# Tracing a minibinder's interface with a GntR C-terminal domain

The target was a GntR C-terminal domain-containing protein from Streptosporangiaceae, possibly a single domain of it: MNGTTPELNLEEERLLGIVLRADGPVGARLAGRQLRESGLEVSEATVSRIFKRLDDFGLTMPSGRKGRTLTEHGRRCAEALSARQRHEEEFARAFDIRTVEQLLDLLHARRGVEREIAGRAASKATDDDVASLEEILRSHERRLADDEDARQVGMDFHRAIARIAGSDLLGALAGAVLNESLIPLEKVLDVITGGHGTVGQSVPEHVEIVSAIRRRDPAAAEEAMARHLTRLIDEVTEFSRSDQVRIFDRLLMFTRQS

The starting design was an 89-residue minibinder: MTKLQMLKNNIQTIKLFIAQIERELEKNREAIEASGYDEEVIEKARLYADPMFDLLEYLQNLKAERVARYRREQAAAGLDDDEDDDDLD

Predicted structure:
Amino acid sequence: MNGTTPELNLEEERLLGIVLRADGPVGARLAGRQLRESGLEVSEATVSRIFKRLDDFGLTMPSGRKGRTLTEHGRRCAEALSARQRHEEEFARAFDIRTVEQLLDLLHARRGVEREIAGRAASKATDDDVASLEEILRSHERRLADDEDARQVGMDFHRAIARIAGSDLLGALAGAVLNESLIPLEKVLDVITGGHGTVGQSVPEHVEIVSAIRRRDPAAAEEAMARHLTRLIDEVTEFSRSDQVRIFDRLLMFTRQS
Amino acid sequence: MTKLQMLKNNIQTIKLFIAQIERELEKNREAIEASGYDEEVIEKARLYADPMFDLLEYLQNLKAERVARYRREQAAAGLDDDEDDDDLD
């Protein structure tokens, strides 16, 4: 980690990036236009003030009367900032699920993260934690029996296990693969899996996971979670080989727009 | 959960998608009307709507197939056709 990077506000970061990408010195007029195109309403006078702050930080320097260029330190900071932003964008784009193949990638990621989480939950769960998991299962069963949407409760089960596991890192990974924005994909998954007569099998599989957690059996919990997600992966994989996959890619893209 | 209940839940999920797509197509029609039937608006709206019509047709056919399967399973189990089944359409 580069501890020499000053804390920059949004305008400063974007201006630094503009100077990094330019083919030469950057003046306030050009930078102002590019900042406005990016959605920041700034005047040339404001851009000049931001340049002076970047100069004071040692990140930019005047280039005669032609504007600003990066210092050696400024280039290192700008490149680090650009790399972080690019990584964040690539990460976010990976969760923009638009095809059945990408849905499979998500399910594989979930299996890897959630099997570890289940094992840890079996080691750490209190009796109150187990009772909480059992209440979620009962709620799931009730909603299915009453023809209600159970997708949120189904996802809440997985999130509860992640919280019980108590790892900041695994919790962050779980938050990504079990993100609320991914719940609409469960509807597409239901349509895919409903053709196989397997709708509703998640509840018995979830019961198996909780039983292993109640028994404090990490290996059994890990394996039960892996089996659960492997069944979903196998059903989607079989579907991905069908001539209907193109239509379901359209359905996934539609849920993305909504 | 019984096989009949599972099929019913699947049908309801398909119906939710159909309803959502129909709402988007209605918004598209309303935009054409609001423009005063501007030719450029109509052409853009048609390009937007065409893949949704294909998806809607597929989902409607899928729903029909699942309803037919539901009724075959109901008959095979010896169960009466009741009022709750009329909601499948």

Two binder helices formed the starting interface. The first ran past target Asp147, Arg151 and Asp190 toward a hydrophobic patch of Val191, Leu251 and Phe254. The second reached the same patch, along with target Ile247 and Arg250. Throughout, residues numbered up to 89 are the binder's, and higher numbers are the target's.

All structures and binding changes came from a prediction model's view of each interface, not from measurement. Each candidate was built on and compared with the best design so far, called the reference.

## Candidate 1: N10E/D54E

In terms of predicted binding, N10E/D54E was a step backward from the starting design. Asn10 had hydrogen-bonded to the backbone of target Asp190, and Asp54 had formed a salt bridge with Arg250. The candidate could not be placed reliably on the target. Glutamate lacks asparagine's hydrogen-bond donor, which may have mattered, but either substitution could have been responsible.

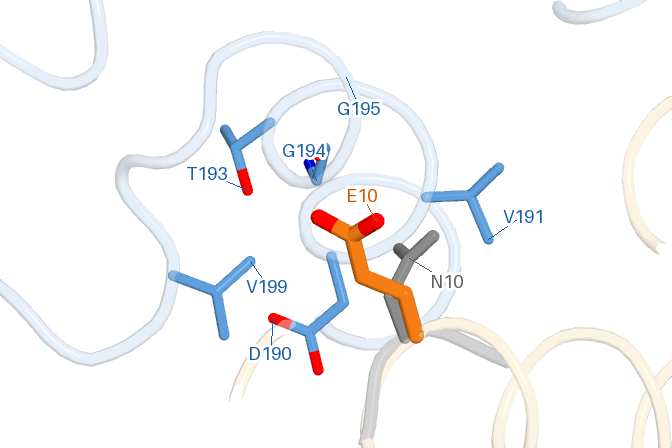
N10E near target Asp190, Val191 and Gly194, with the old side chain gray, the new one orange and target residues blue. Dashes in these pictures mark polar contacts in a single prediction; the text follows the consensus of the predictions, so the two can differ.

## Candidate 2: F17Y/P51G

With F17Y/P51G, the binder was predicted to bind better, and this became the reference. Phe17, on the first helix, had lain against target Lys187, Val191, Leu251 and Thr255. In a shifted pose, Tyr17 kept Lys187, met Phe254 and hydrogen-bonded to Asp190. Gly51, like the proline, only grazed the target, though removing proline may have relaxed the second helix. The two contributions could not be separated.

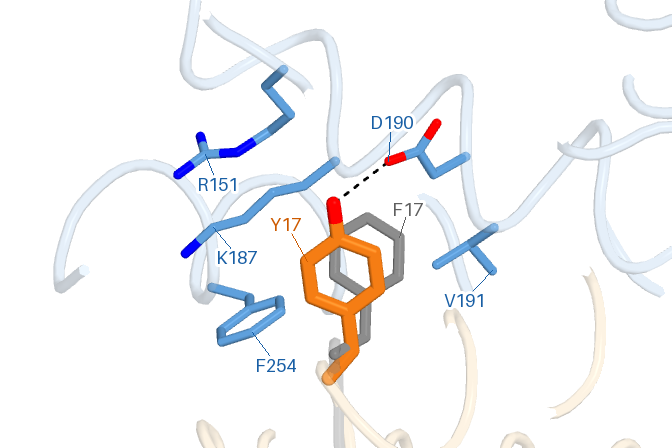
F17Y among target Lys187, Asp190, Val191 and Phe254.

## Candidate 3: R69E

When it came to R69E, modelled binding improved, and the substitution was kept. Neither side chain at this second-helix position held a steady contact with the target. Elsewhere, Met1 gained target Val203 and Leu62 gained Gly194, while Met6 lost Thr198. The charge reversal may have acted indirectly, but the local contacts offered no explanation.

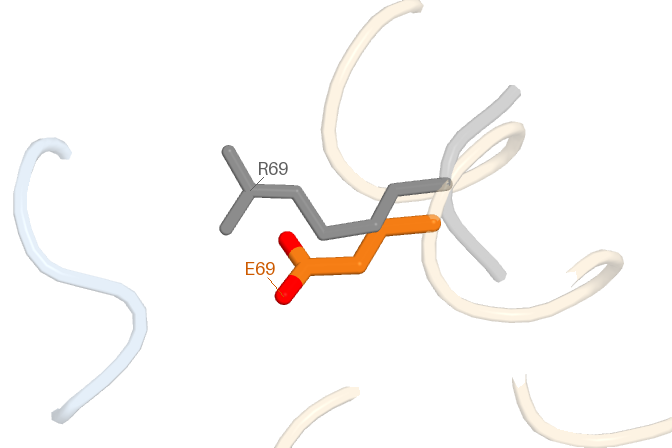
R69E, with no target residue close enough to draw.

## Candidate 4: Q12K/L59E

The Q12K/L59E change seemed to hurt predicted binding badly. On the first helix, Lys12 stayed against target Asp147 but lost glutamine's hydrogen bond to the Ala145 backbone. On the second, Glu59 took over leucine's contact with target Val191. Pressing a carboxylate against a nonpolar side chain is a plausible cost, although this substitution was never tested alone.

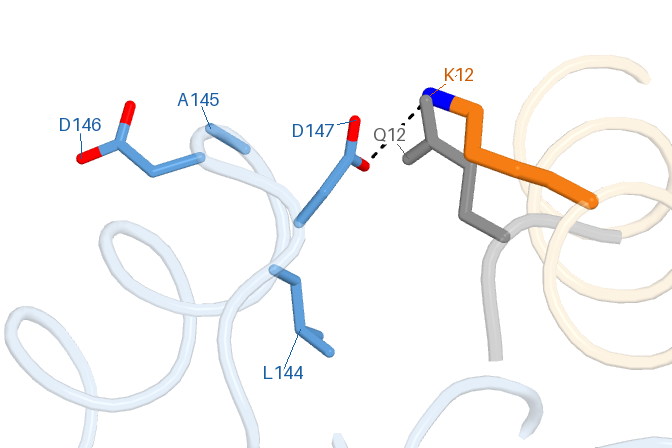
Q12K beside target Leu144, Ala145, Asp146 and Asp147.

## Candidate 5: Q12Y/D54E

Variant Q12Y/D54E showed a loss in computed affinity. Tyr12 gave up glutamine's contacts with target Ala145 and Asp147 and found no lasting replacement. Glu54 kept the salt bridge to Arg250 and added one to Arg246, but no longer nestled against Arg250 as aspartate had. An extra ion pair was thus no guarantee of improvement.

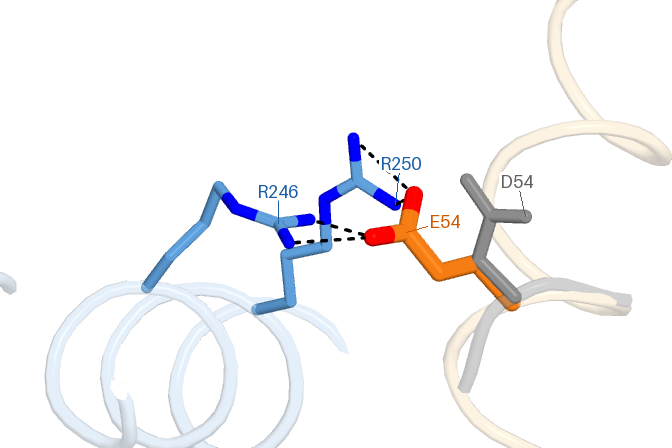
D54E with target Arg246 and Arg250.

## Candidate 6: L47N/L55G

For predicted binding, L47N/L55G was a long step backward. On the second helix, Leu47 had only brushed target Met253, whereas Leu55 had sat among Ile247, Arg250, Leu251 and Phe254. No dependable pose emerged afterward. Glycine removes that hydrophobic bulk and tends to weaken helices, making L55G the likelier, though unproven, cause.

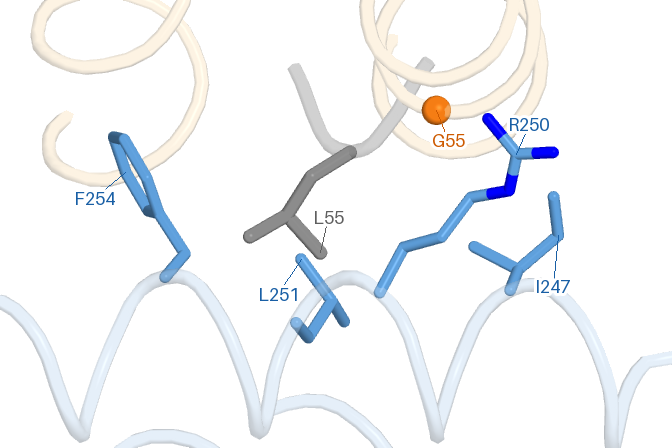
L55G amid target Ile247, Arg250, Leu251 and Phe254.

## Candidate 7: L16D

With L16D, the binder was expected to bind less well. Leu16, on the first helix, had rested against target Asp149. The aspartate left that contact and just skimmed Lys187 as the pose moved. Repulsion between the two aspartates may have driven the shift, and new polar contacts from Gln5 and Lys8 to target Asp147 did not compensate.

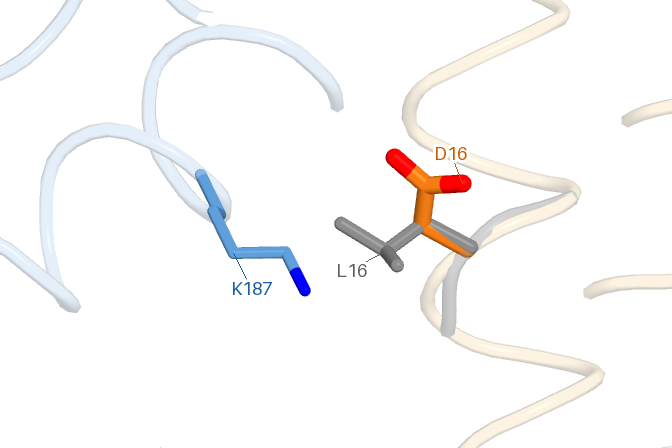
L16D near target Lys187.

## Candidate 8: I21A/Y48H

For I21A/Y48H, modelled binding got better, and both substitutions entered the reference. Ala21 preserved isoleucine's contact with target Phe254, while His48, on the second helix, exchanged tyrosine's contact with Gln257 for a glancing one with Met253. The binder resettled, bringing Thr2 against target Val203 and letting Lys3 hydrogen-bond to the backbones of Gly197 and Val199. Smaller side chains may have allowed this seating, but neither could be credited individually.

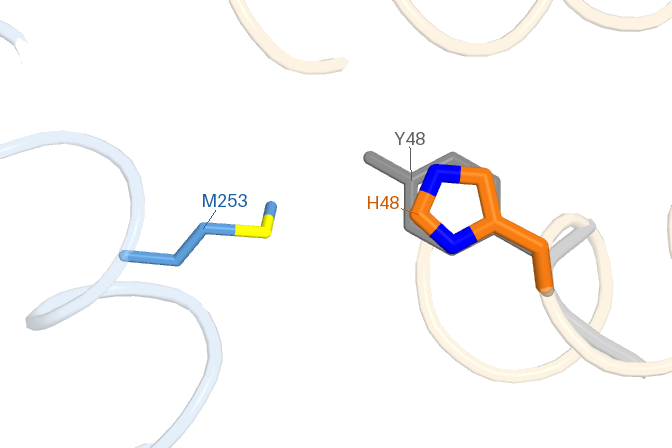
Y48H near target Met253.

## Candidate 9: Q12N

The Q12N change seemed to do little to predicted binding and was not kept. In the new reference pose, Gln12 no longer engaged the target steadily, and neither did asparagine. Shortening a free amide side chain presumably left the interface undisturbed.

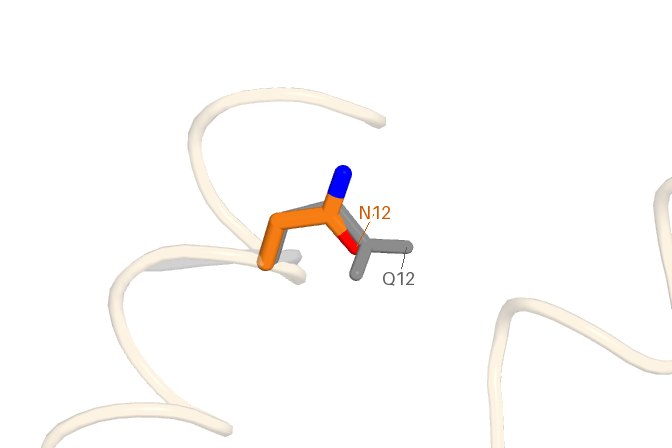
Q12N, with no target residue within drawing distance.

## Candidate 10: Y17F

Variant Y17F showed essentially no change in computed affinity, so tyrosine stayed. Phenylalanine lost the hydrogen bond that Tyr17 now made to target Thr255, but retained Lys187, Val191, Leu251 and Phe254. In this pose, the ring's packing apparently mattered more than the hydroxyl.

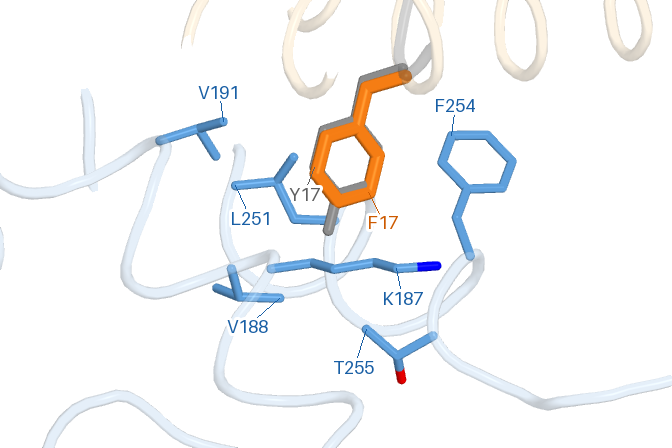
Y17F among target Lys187, Val191, Leu251, Phe254 and Thr255.

## Candidate 11: Q20E

In predicted binding, Q20E was a step down from the reference. Glu20, on the first helix, kept glutamine's contact with target Phe254 and gained a salt bridge to Lys187, but lay close to the like-charged Asp149. The pose shifted, and Thr2 and Lys3 lost their holds on Val203 and the target loop. Repulsion and reseating probably outweighed the new bridge.

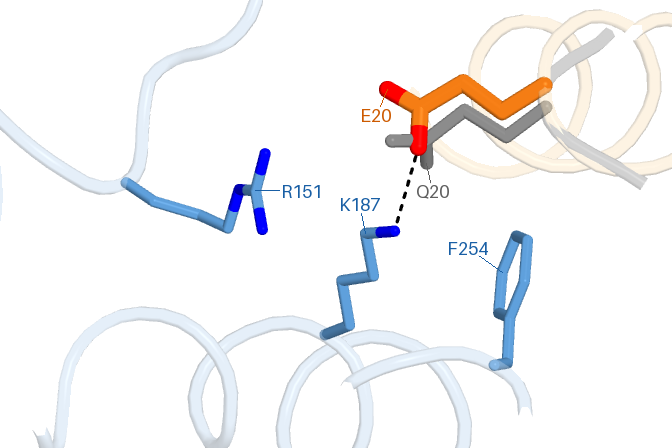
Q20E with target Arg151, Lys187 and Phe254.

## Candidate 12: Q5D

With Q5D, the binder was predicted to bind far worse. Gln5, early in the first helix, had leaned on target Leu144 and Ala145, whereas aspartate made no stable contact. Also lost were the Thr2 contact with Val203, the Lys8 salt bridge to Asp147 and the Tyr17 bond to Thr255. In this background, the shorter, charged side chain may have loosened the end of the helix from the target.

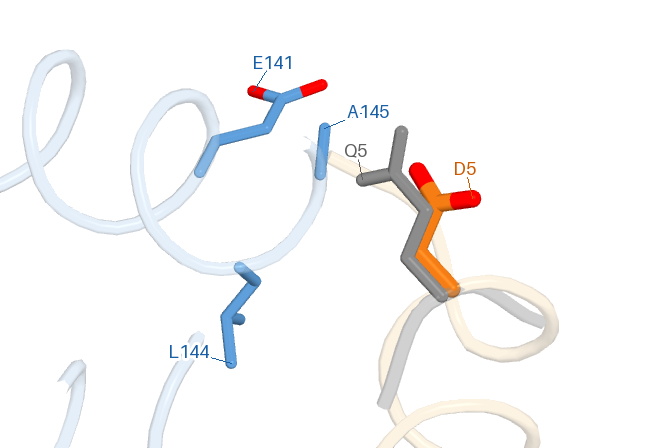
Q5D beside target Glu141, Leu144 and Ala145.

## Candidate 13: T2L

As for T2L, modelled binding stayed about where it was, and the reference stood. Leucine maintained threonine's contact with target Val203 and also reached Glu141. The larger side chain fitted at the start of the first helix, but its extra contact brought no evident benefit here.

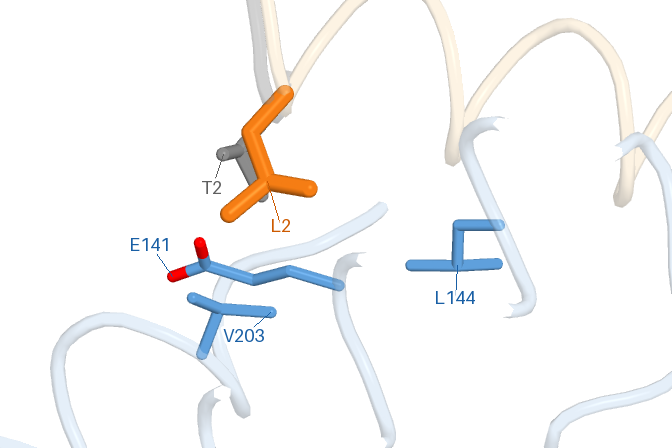
T2L with target Glu141, Leu144 and Val203.

## Candidate 14: Y17F/E24D

The Y17F/E24D change appeared to damage predicted binding severely. Phe17 again kept the ring contacts without the Thr255 bond, and Asp24, farther along the first helix, still touched target Phe254. However, the distant contacts of Thr2 with Val203 and Lys3 with the target loop disappeared. Since Y17F alone had been neutral, the loss pointed to E24D or the combination, although the local contacts did not explain its size.

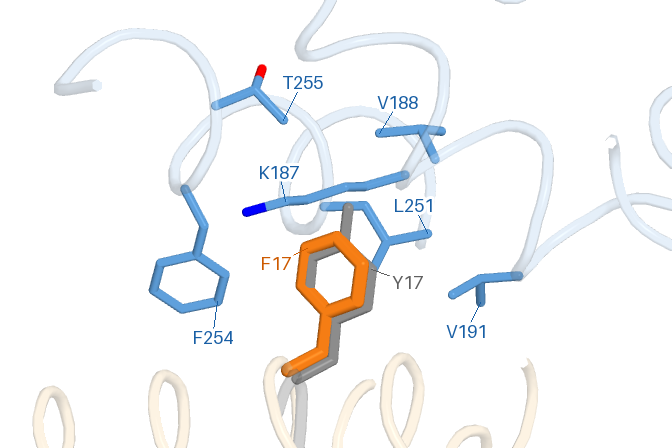
Y17F with target Lys187, Val188, Val191, Leu251 and Phe254.

## Candidate 15: Q5D/Q20E

Variant Q5D/Q20E came out with lower computed affinity. Asp5 again let go of target Leu144 and Ala145, while Glu20 stayed on Phe254 and paired with Lys187 close to Asp149. The binder shifted, losing Thr2 and Lys3 contacts but gaining others through Met1, Met6 and Asn10. The loss was milder than with Q5D alone, so the penalties did not add, perhaps because the pose differed.

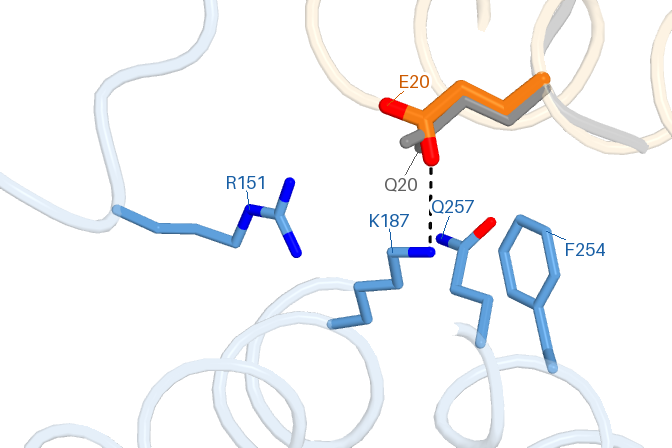
Q20E near target Arg151, Lys187, Phe254 and Gln257.

## Candidate 16: T2L/Q5D

In terms of predicted binding, T2L/Q5D was neither a gain nor a loss, and it was not adopted. Leu2 again added target Glu141 to its Val203 contact. This time Asp5 stayed against Leu144 and Ala145, although the Lys8 salt bridge to Asp147 broke. T2L, neutral alone, had therefore offset the large Q5D penalty, possibly by holding the end of the helix in place.

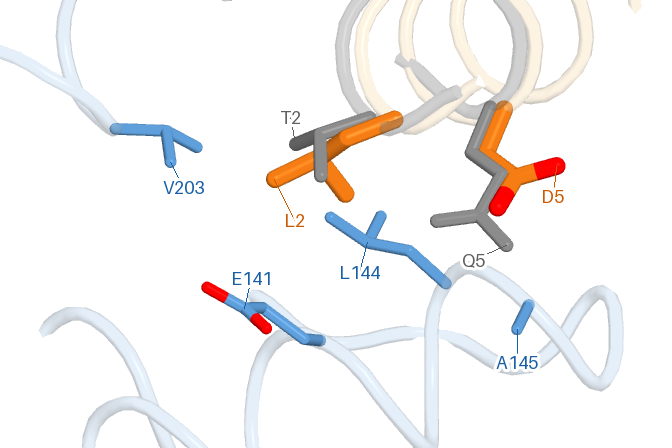
T2L and Q5D with target Glu141, Leu144, Ala145 and Val203.

## Candidate 17: Q20Y

With Q20Y, the binder was expected to bind much more weakly. Gln20 had lain against target Phe254, and the tyrosine candidate gave no trustworthy pose from which to read contacts. Together with Q20E, this suggested a position that tolerated neither negative charge nor a bulky ring.

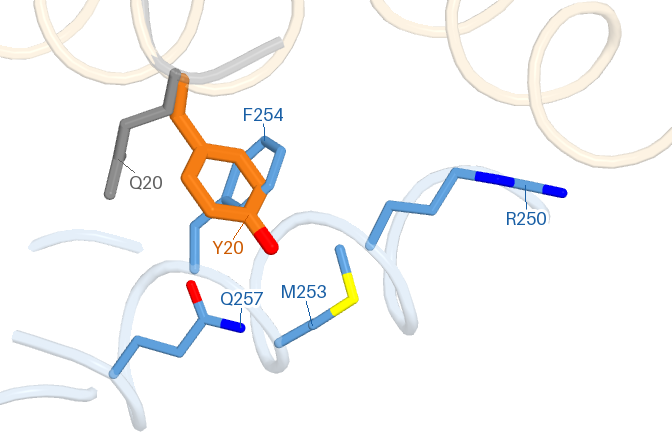
Q20Y near target Arg250, Met253, Phe254 and Gln257.

## The best design and what the target favored

Candidate 8, carrying F17Y/I21A/Y48H/P51G/R69E, was the best overall. Its interface was modelled with confidence, and it was predicted to bind far better than the start.

Its sequence was: MTKLQMLKNNIQTIKLYIAQAERELEKNREAIEASGYDEEVIEKARLHADGMFDLLEYLQNLKAERVAEYRREQAAAGLDDDEDDDDLD

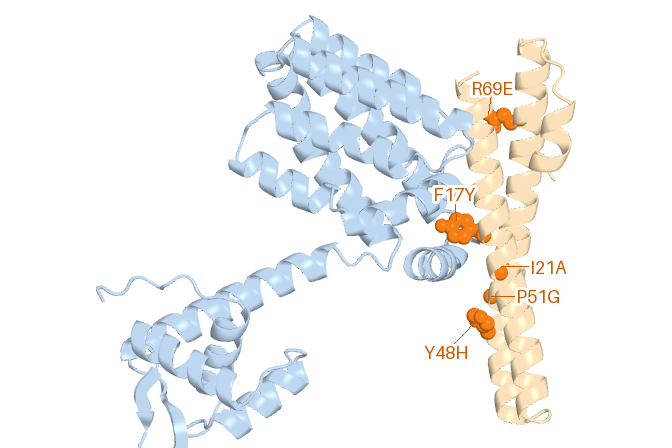
The final complex, with the target pale blue, the binder pale orange and side chains that differ from the start as orange spheres.

The predictions favored a binder that covered the hydrophobic patch around target Val191, Ile247, Leu251 and Phe254. An aromatic ring at binder position 17, either tyrosine or phenylalanine, and a leucine at 55 filled that role, supported by Met52, Tyr58 and Leu62. Around target Phe254, the preferred set was a neutral glutamine at 20 and a full-length glutamate at 24, with alanine sufficient at 21.

Toward the binder's N-terminus, the favored pose set Gln5 and Met6 against target Leu144 and threonine or leucine at position 2 against Val203. Hydrogen-bond donors, Lys3 and Asn10, engaged the target backbone. Several weaker candidates lost contacts here even when their substitutions lay far away.

The predictions argued against acids at positions 16 and 20, near target Asp149, against tyrosine at 20, and against aspartate at 5 unless Leu2 accompanied it. With less certainty, since these came in pairs, they also disfavored stripping away Leu55, shortening Glu24 or placing glutamate at 10 or 59. Added salt bridges did not ensure a predicted gain, and the seating of the whole binder appeared to count for more.